Substitutions in a minibinder against a Vibrio mediterranei TolA domain protein

The target is the cell envelope integrity TolA C-terminal domain-containing protein of Vibrio mediterranei.

Target sequence: MRSIFFVALLIVSHSVSSQLESVESDVVKFGTIYTLIITNQLNVRGKYNGQNCKINLRLMDAGLNMQVKGVNIIDGFPSPHNTLCREALKVIASLEGLPKSDSAEVNSLLTNLNLTIVPE

Starting binder sequence: MELDVDRLERMLKYLSEELSEEEIIEIIAELKKWAYRNGKVSEESLERLERIAIRVIEERERRSQ

A model of the two together, with the target as the first chain:
């Protein structure tokens, strides 16, 4: 009798650990996608070399996509008031929606992200 | 505004050292889907976008040698 319970516990443990790694990997993937989308939409390539901009992006699952609910500048080099940060806010304000995961669990973690925007 | 495929490739090459090959492929697939749905890519740019994952992976392997 006890050996059946041990097998079930091992199966559950492996499944939970594998799901957690997959969820974390998917959050990184979508964070990268959002960073690439935002950076690609900047109008002035190469003018901001050496700058960066750290943002907090708040999203809402709107069914078909993720919608921007809010954005804040966390920090920036050389300053949070640099032109890269200002242009990033303009891009984010014009977004019509961002891709979402097929997993509701992943999407719940995509509602509050910290992203680092660097120029190209 | 149309997707700048060359900028996308440069950024992904920059980020690629922290990504698996599977993640790089999946990122490109998601960007294609998003760009197509939002009218952000021409047919020509879509074809170029499809090849980015391969080029990024190959460049990373060359640098690791």
């Amino acid at each position: 009798m006890r050996s059946i319970f041990f097998v079930a516990l091992l199966i559950v443990s492996h499944s939970v650990s594998s799901q957690l790694e997959s969820v974390e990997s998917d959050v990184v993937k979508f964070g990268t996608i959002y960073t690439l989308i935002i950076t690609n939409q900047l109008n002035v390539r190469g003018k901001y070399n050496g700058q960066n901009c750290k943002i907090n992006l708040r999203l809402m699952d709107a069914g078909l996509n993720m919608q921007v609910k809010g954005v804040n500048i966390i920090d920036g080099f050389p300053s949070p008031h640099n032109t890269l940060c200002r242009e990033a806010l303009k891009v984010i304000a014009s977004l019509e929606g961002l891709p979402k995961s097929d997993s509701a669990e992943v999407n719940s973690l995509l509602t509050n992200l910290n992203l680092t925007i660097v120029p190209e | 505004m149309e997707l700048d495929v060359d900028r996308l490739e440069r950024m992904l090459k920059y980020l690629s050292e922290e990504l698996s090959e599977e993640e790089i492929i999946e990122i490109i697939a998601e960007l294609k889907k998003w760009a197509y749905r939002n009218g952000k890519v021409s047919e020509e740019s879509l074809e170029r976008l499809e090849r980015i994952a391969i080029r990024v992976i190959e460049e990373r392997e060359r640098r690791s040698q």

All structures and changes in binding described here are computed predictions, not measurements.

1. What does E50D, in the binder's third helix, do to the starting design? Predicted binding is essentially unchanged. Neither glutamate nor the shorter aspartate makes a lasting contact with the target, and the charge is the same, which probably explains the tolerance. The starting design remains the template, the best design so far on which each candidate is built.

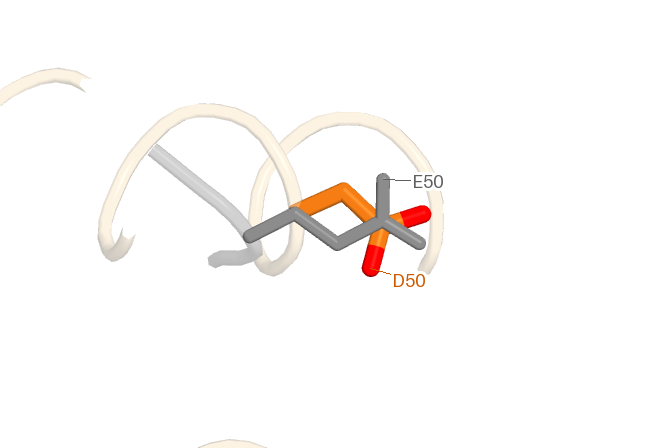
E50D is shown with the old side chain gray and the new one orange; target residues, blue in close-ups, are too distant to appear. Each close-up shows one of several predicted models, with close polar atoms joined by dashes; some don't hold up in repeat predictions, and the text doesn't count them.

2. How does L12E, in the first helix, fare? It is predicted to be severely damaging and is dropped. Binder L12 only grazes target L36, yet with glutamate there the binder cannot be placed reliably on the target. So small a contact hardly explains the loss; the leucine may instead support the binder's own fold, where a charge would be costly to bury.

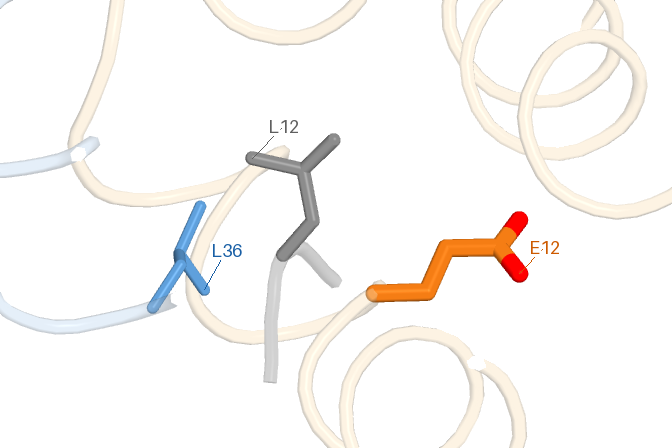
L12E is overlaid on the template's pose beside target L36.

3. What follows from R7H/I27L, in the first and second helices? The candidate underperforms the template in silico by a wide margin. Binder R7 hydrogen-bonds to the backbone of target N40 and L42 and rests against N40 and E120, whereas the shorter histidine only lies against target T39. Leucine at binder position 27 keeps target T32 and I33 but loses K29. The missing hydrogen bonds are a plausible cause, though the two substitutions cannot be judged separately.

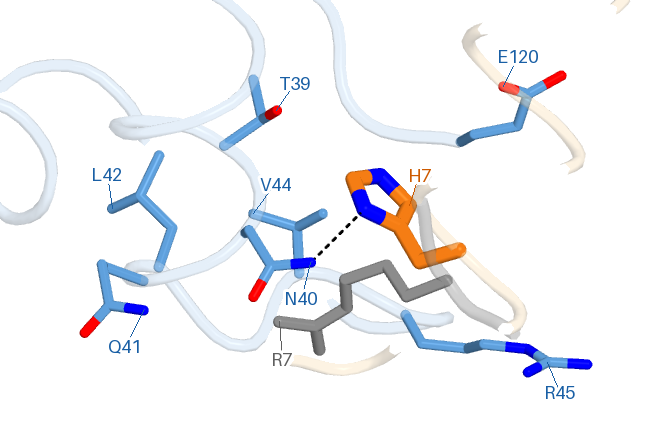
R7H is shown with target residues including T39, N40, L42 and E120.

4. What is the effect of W34Y, in the second helix? Predicted binding is reduced, so tryptophan stays. Binder W34 lies against target I37, L98 and P99 and hydrogen-bonds to the backbone of G97. Tyrosine retains only I37 and P99, suggesting that its smaller ring replaces neither the breadth of the indole nor its well-placed NH donor.

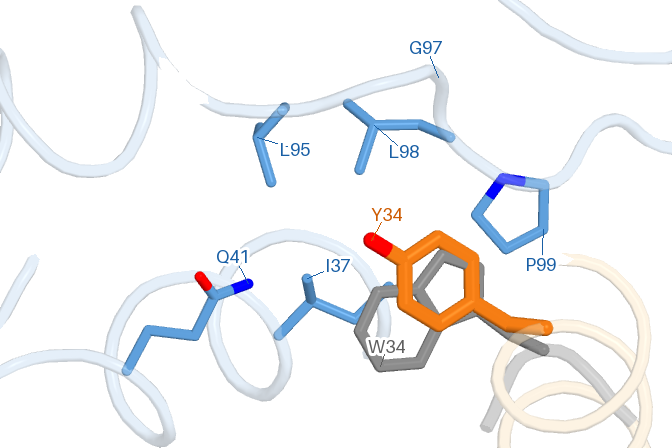
W34Y is shown near target I37, G97, L98 and P99.

5. How does R10P/L31R compare with the template? It underperforms badly in silico and is discarded. In the template, binder R10 forms a salt bridge with target E120, despite the like charge of target R45 nearby, and binder L31 sits against target I33 and I37. The candidate has no dependable bound arrangement. Proline could disrupt the first helix, and arginine brings charge to a hydrophobic patch; either might be responsible.

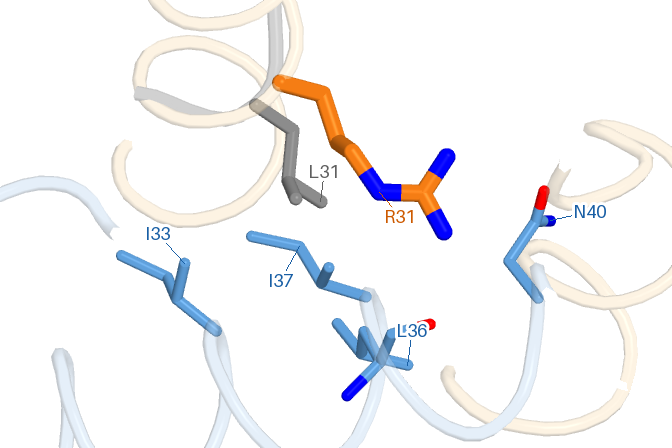
L31R is overlaid on the template's pose with target I33, L36, I37 and N40.

6. What happens with D4Y/E30R? The pair is predicted to be damaging and is not kept. In the binder's opening loop, Y4 preserves the backbone hydrogen bond to target N40 and adds packing there. In the second helix, R30 still meets target F30 and I33 and gains a salt bridge with D102. These added contacts do not explain the decline, and neither substitution can be singled out.

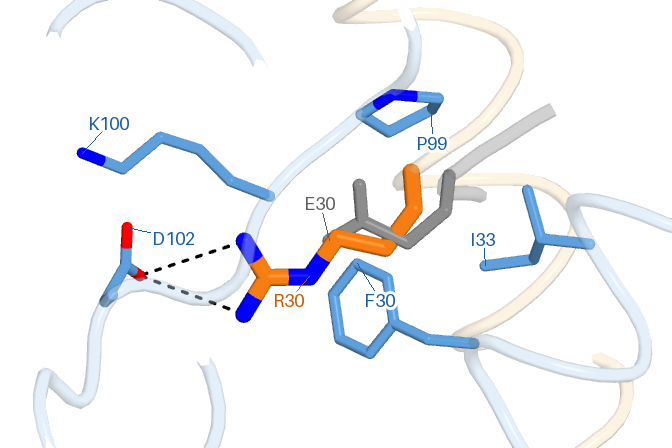
E30R is shown near target F30, I33 and D102.

7. Does E26M, in the second helix, alter predicted binding? It is reduced, and glutamate stays. Binder E26 forms a salt bridge with target K29, although it also lies near the negative target D26. Methionine removes that repulsion but can only lean against K29. The charge pair appears to be worth more than the nonpolar contact replacing it.

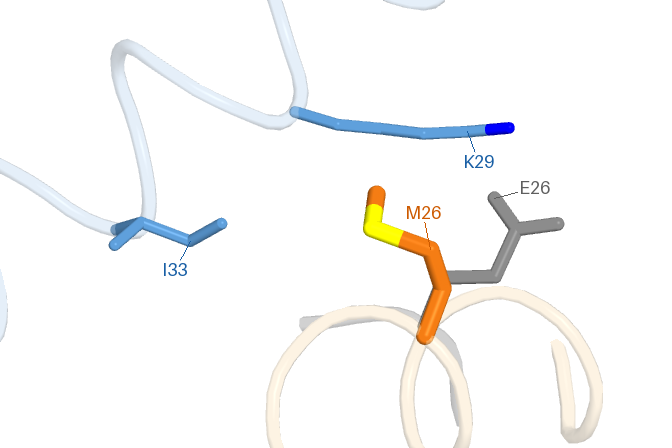
E26M is shown with target K29 and I33.

8. How does the design respond to W34F? It underperforms the template in silico. Phenylalanine keeps the packing against target I37, L98 and P99 and touches G97, but it has no donor for the G97 backbone. With so much packing preserved, the result points to the tryptophan's hydrogen bond, although binder L15 also loses contact with target L36.

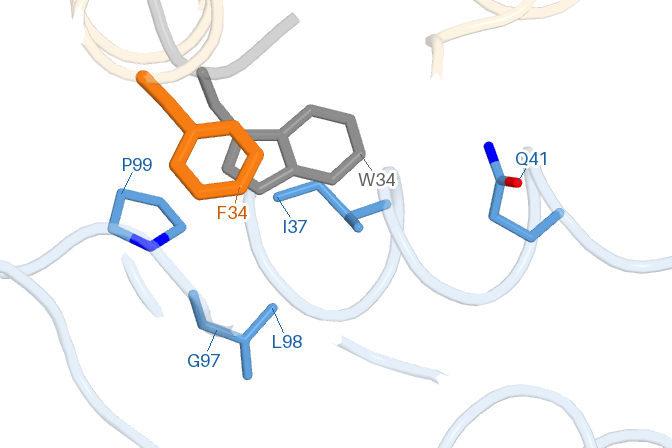
W34F is shown with target I37, Q41, G97, L98 and P99.

9. What does E18N, in the first helix, bring? It is predicted to be advantageous, and the candidate becomes the template. Neither side chain engages the target consistently, so direct contacts offer no explanation. Elsewhere, binder R7 gains a hydrogen bond to the backbone of target E120, which hints at an indirect effect on how the binder settles.

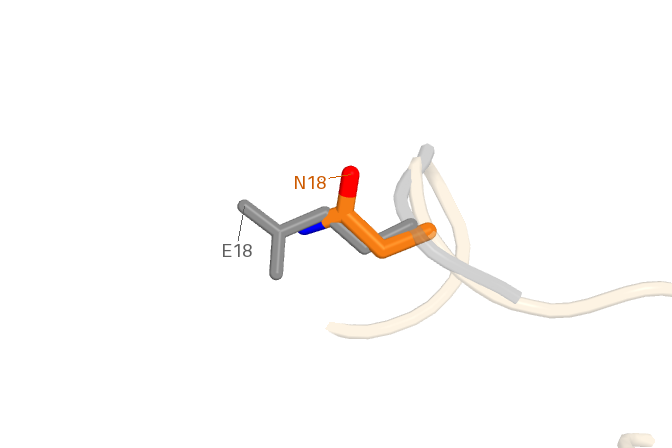
E18N is shown with no target residue close enough to draw.

10. With N18 in place, how does W34Y fare? Predicted binding is sharply reduced, and the template stands. Tyrosine again keeps target I37 and P99 while giving up L98 and the hydrogen bond to G97. Binder R7 also loses its new bond to target E120, and binder M11 and L31 part from target V118 and I33, respectively. The disturbance seems to spread across the interface.

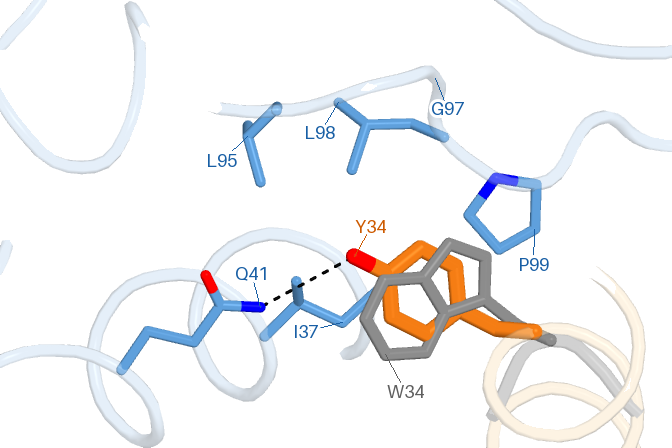
W34Y appears beside target I37, G97, L98 and P99.

11. What comes of E23P, early in the second helix? It is predicted to be highly damaging and is set aside. Binder E23 hydrogen-bonds to target S25, while proline makes no stable contact. New contacts appear at the binder's N-terminus, but others vanish, including that of binder L8 with target L36. Losing the polar group, constraining the backbone, or both may shift the binder's seating.

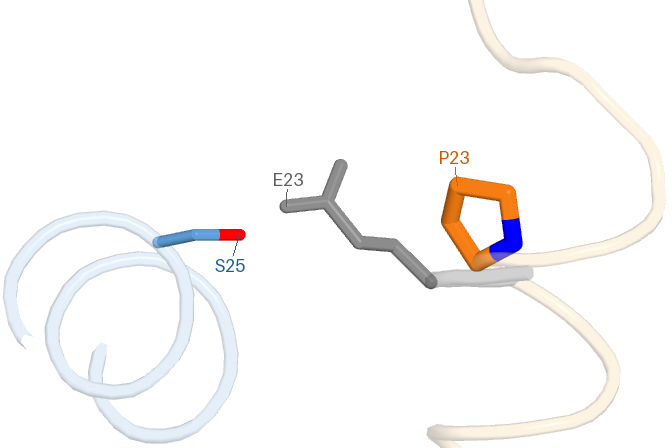
E23P is shown with target S25.

12. Where does E26A/E30G stand against the template? It underperforms greatly in silico, so both glutamates remain. Binder A26 touches target K29 but cannot form the salt bridge. Binder E30 lies along target F30 and I33, whereas glycine only brushes I33. Lost charge pairing, lost packing and glycine's tendency to loosen a helix could all contribute.

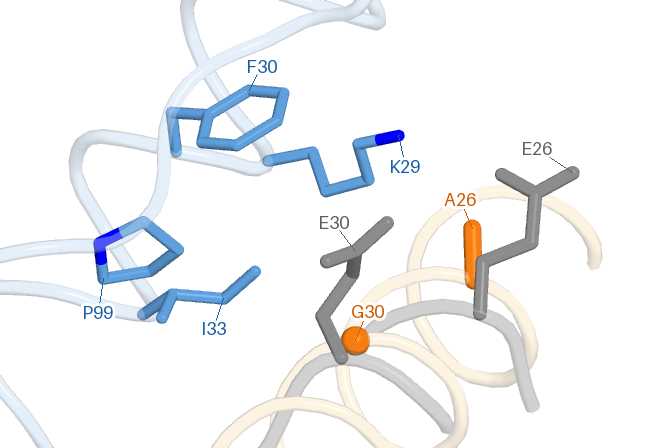
E26A/E30G is shown with target K29, F30, I33 and P99.

13. What is the result of M11R/L19F? Predicted binding is improved, and both substitutions enter the template. Binder M11 rests against target T39, V118 and E120; arginine instead lies against L36 and forms a salt bridge with E120. In the loop after the first helix, binder L19 scarcely reaches target T32, while the larger phenylalanine covers V28 and T32. Binder M1 and R7 gain contacts as L15, I27 and L31 lose some. Both new side chains look suited to their surroundings, but neither can take the credit alone.

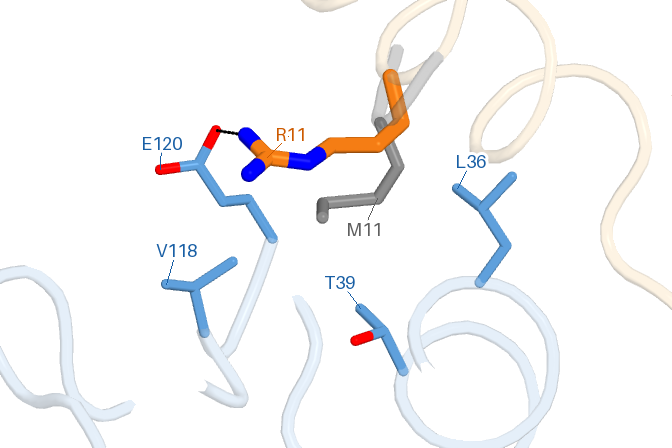
M11R is shown with target L36, T39, V118 and E120.

14. Does the charge reversal E2K make a difference? It is predicted to be tolerated, with no clear gain, so the template keeps E2. Either side chain only skims target N40 and Q41. The salt bridge between binder R11 and target E120 disappears without evident cost, suggesting that it is dispensable.

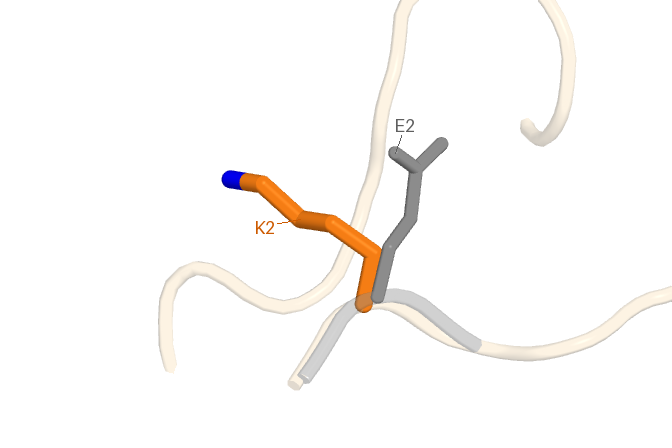
E2K is shown with no target residue within drawing range.

15. How does W34Y behave alongside R11 and F19? The candidate underperforms in silico and is not adopted. Binder W34 here contacts target I37, Q41 and P99 and bonds to the G97 backbone; tyrosine holds only I37 and P99. Binder M1 also loses its backbone hydrogen bond to target Q41, and binder R11 its salt bridge. The indole again seems the better fit.

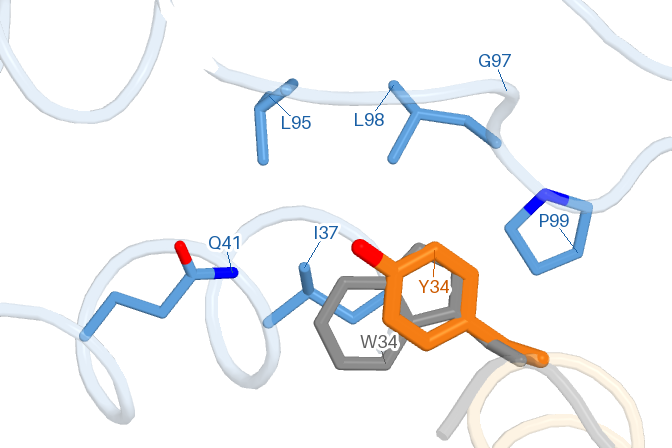
W34Y is shown among target I37, Q41, G97 and P99.

16. What effect does I52V have in the third helix? The candidate outperforms the template in silico and replaces it. Neither isoleucine nor valine has a persistent contact with the target, so the interface does not account for the gain. A side chain smaller by one carbon might adjust packing among the binder's helices, but that is conjecture.

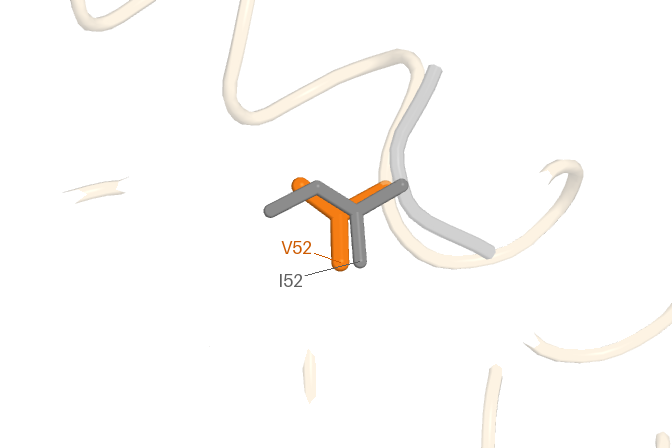
I52V is shown with no target residue near enough to include.

17. What does W34Y do on the template carrying V52? Predicted binding is reduced, and W34 is retained. Tyrosine now hydrogen-bonds to target Q41 and still meets I37 and P99, but the bond to the G97 backbone is gone. Binder M1 also loses its hydrogen bond to target Q41 and its contact with N43. A different hydrogen bond apparently cannot make up for these losses.

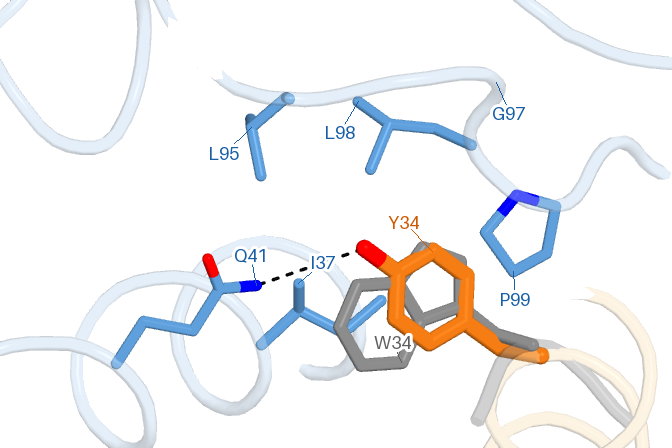
W34Y is drawn next to target I37, Q41, G97 and P99.

18. How does L8K, in the first helix, turn out? It is predicted to be severely damaging, so leucine stays. Binder L8 nestles against target L36, and with lysine no trustworthy placement of the binder emerges. A charged group is probably ill suited to this hydrophobic contact.

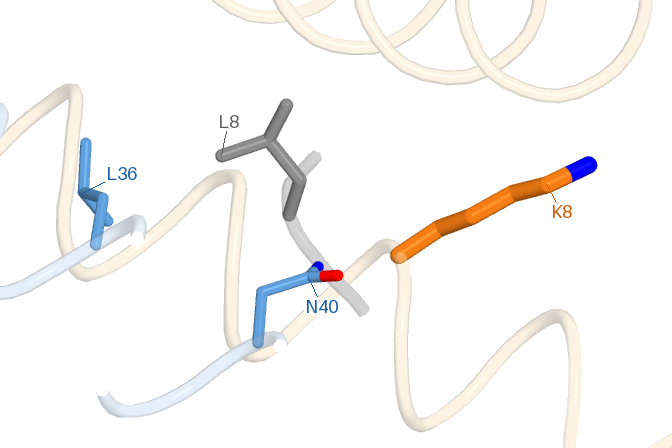
L8K is overlaid on the template's pose with target L36 and N40.

The best design overall carries M11R/E18N/L19F/I52V. It far outperforms the starting design in silico, and its interface is predicted with confidence.

Final binder sequence: MELDVDRLERRLKYLSENFSEEEIIEIIAELKKWAYRNGKVSEESLERLERVAIRVIEERERRSQ

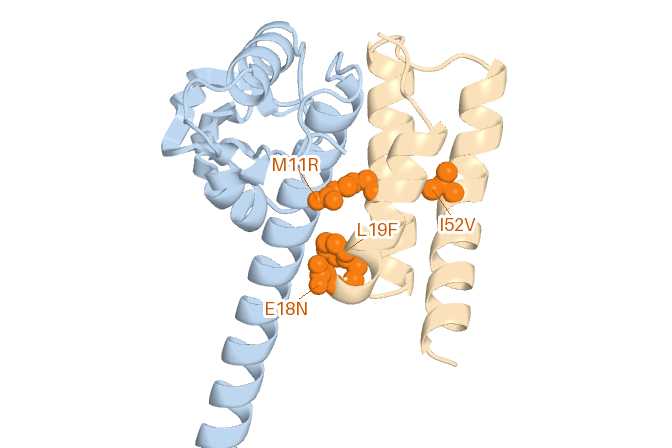
The final complex is shown with the target pale blue, the binder pale orange and the side chains of M11R/E18N/L19F/I52V as orange spheres.

The predictions favor a binder that covers the target's hydrophobic I33, L36 and I37 with nonpolar side chains, here L8, I27 and L31. The aliphatic portions of binder E30 and R11 probably extend this cover over target F30 and I33 and over L36, respectively, while binder F19 reaches target V28 and T32. R11 and F19 are supported only as a pair. The clearest preference is for tryptophan at binder position 34, which combines packing against target I37 and P99 with a hydrogen bond to the G97 backbone that neither tyrosine nor phenylalanine reproduces.

Around this patch, the predictions favor polar partners: binder E23 for target S25, binder E26 for target K29 and, less certainly, a long donor such as binder R7 for the backbone of target T39, L42 and P119. The binder's opening loop adds backbone hydrogen bonds to target N40 and Q41, and binder N18 and V52 are favored without steady target contact. The changes to avoid, by these predictions, are charges at binder positions 8 and 12, smaller aromatic rings at 34, proline at 23 and loss of the acid at 26. Proline at 10, glycine at 30 and arginine at 31 are also suspect, though each appears only alongside another substitution.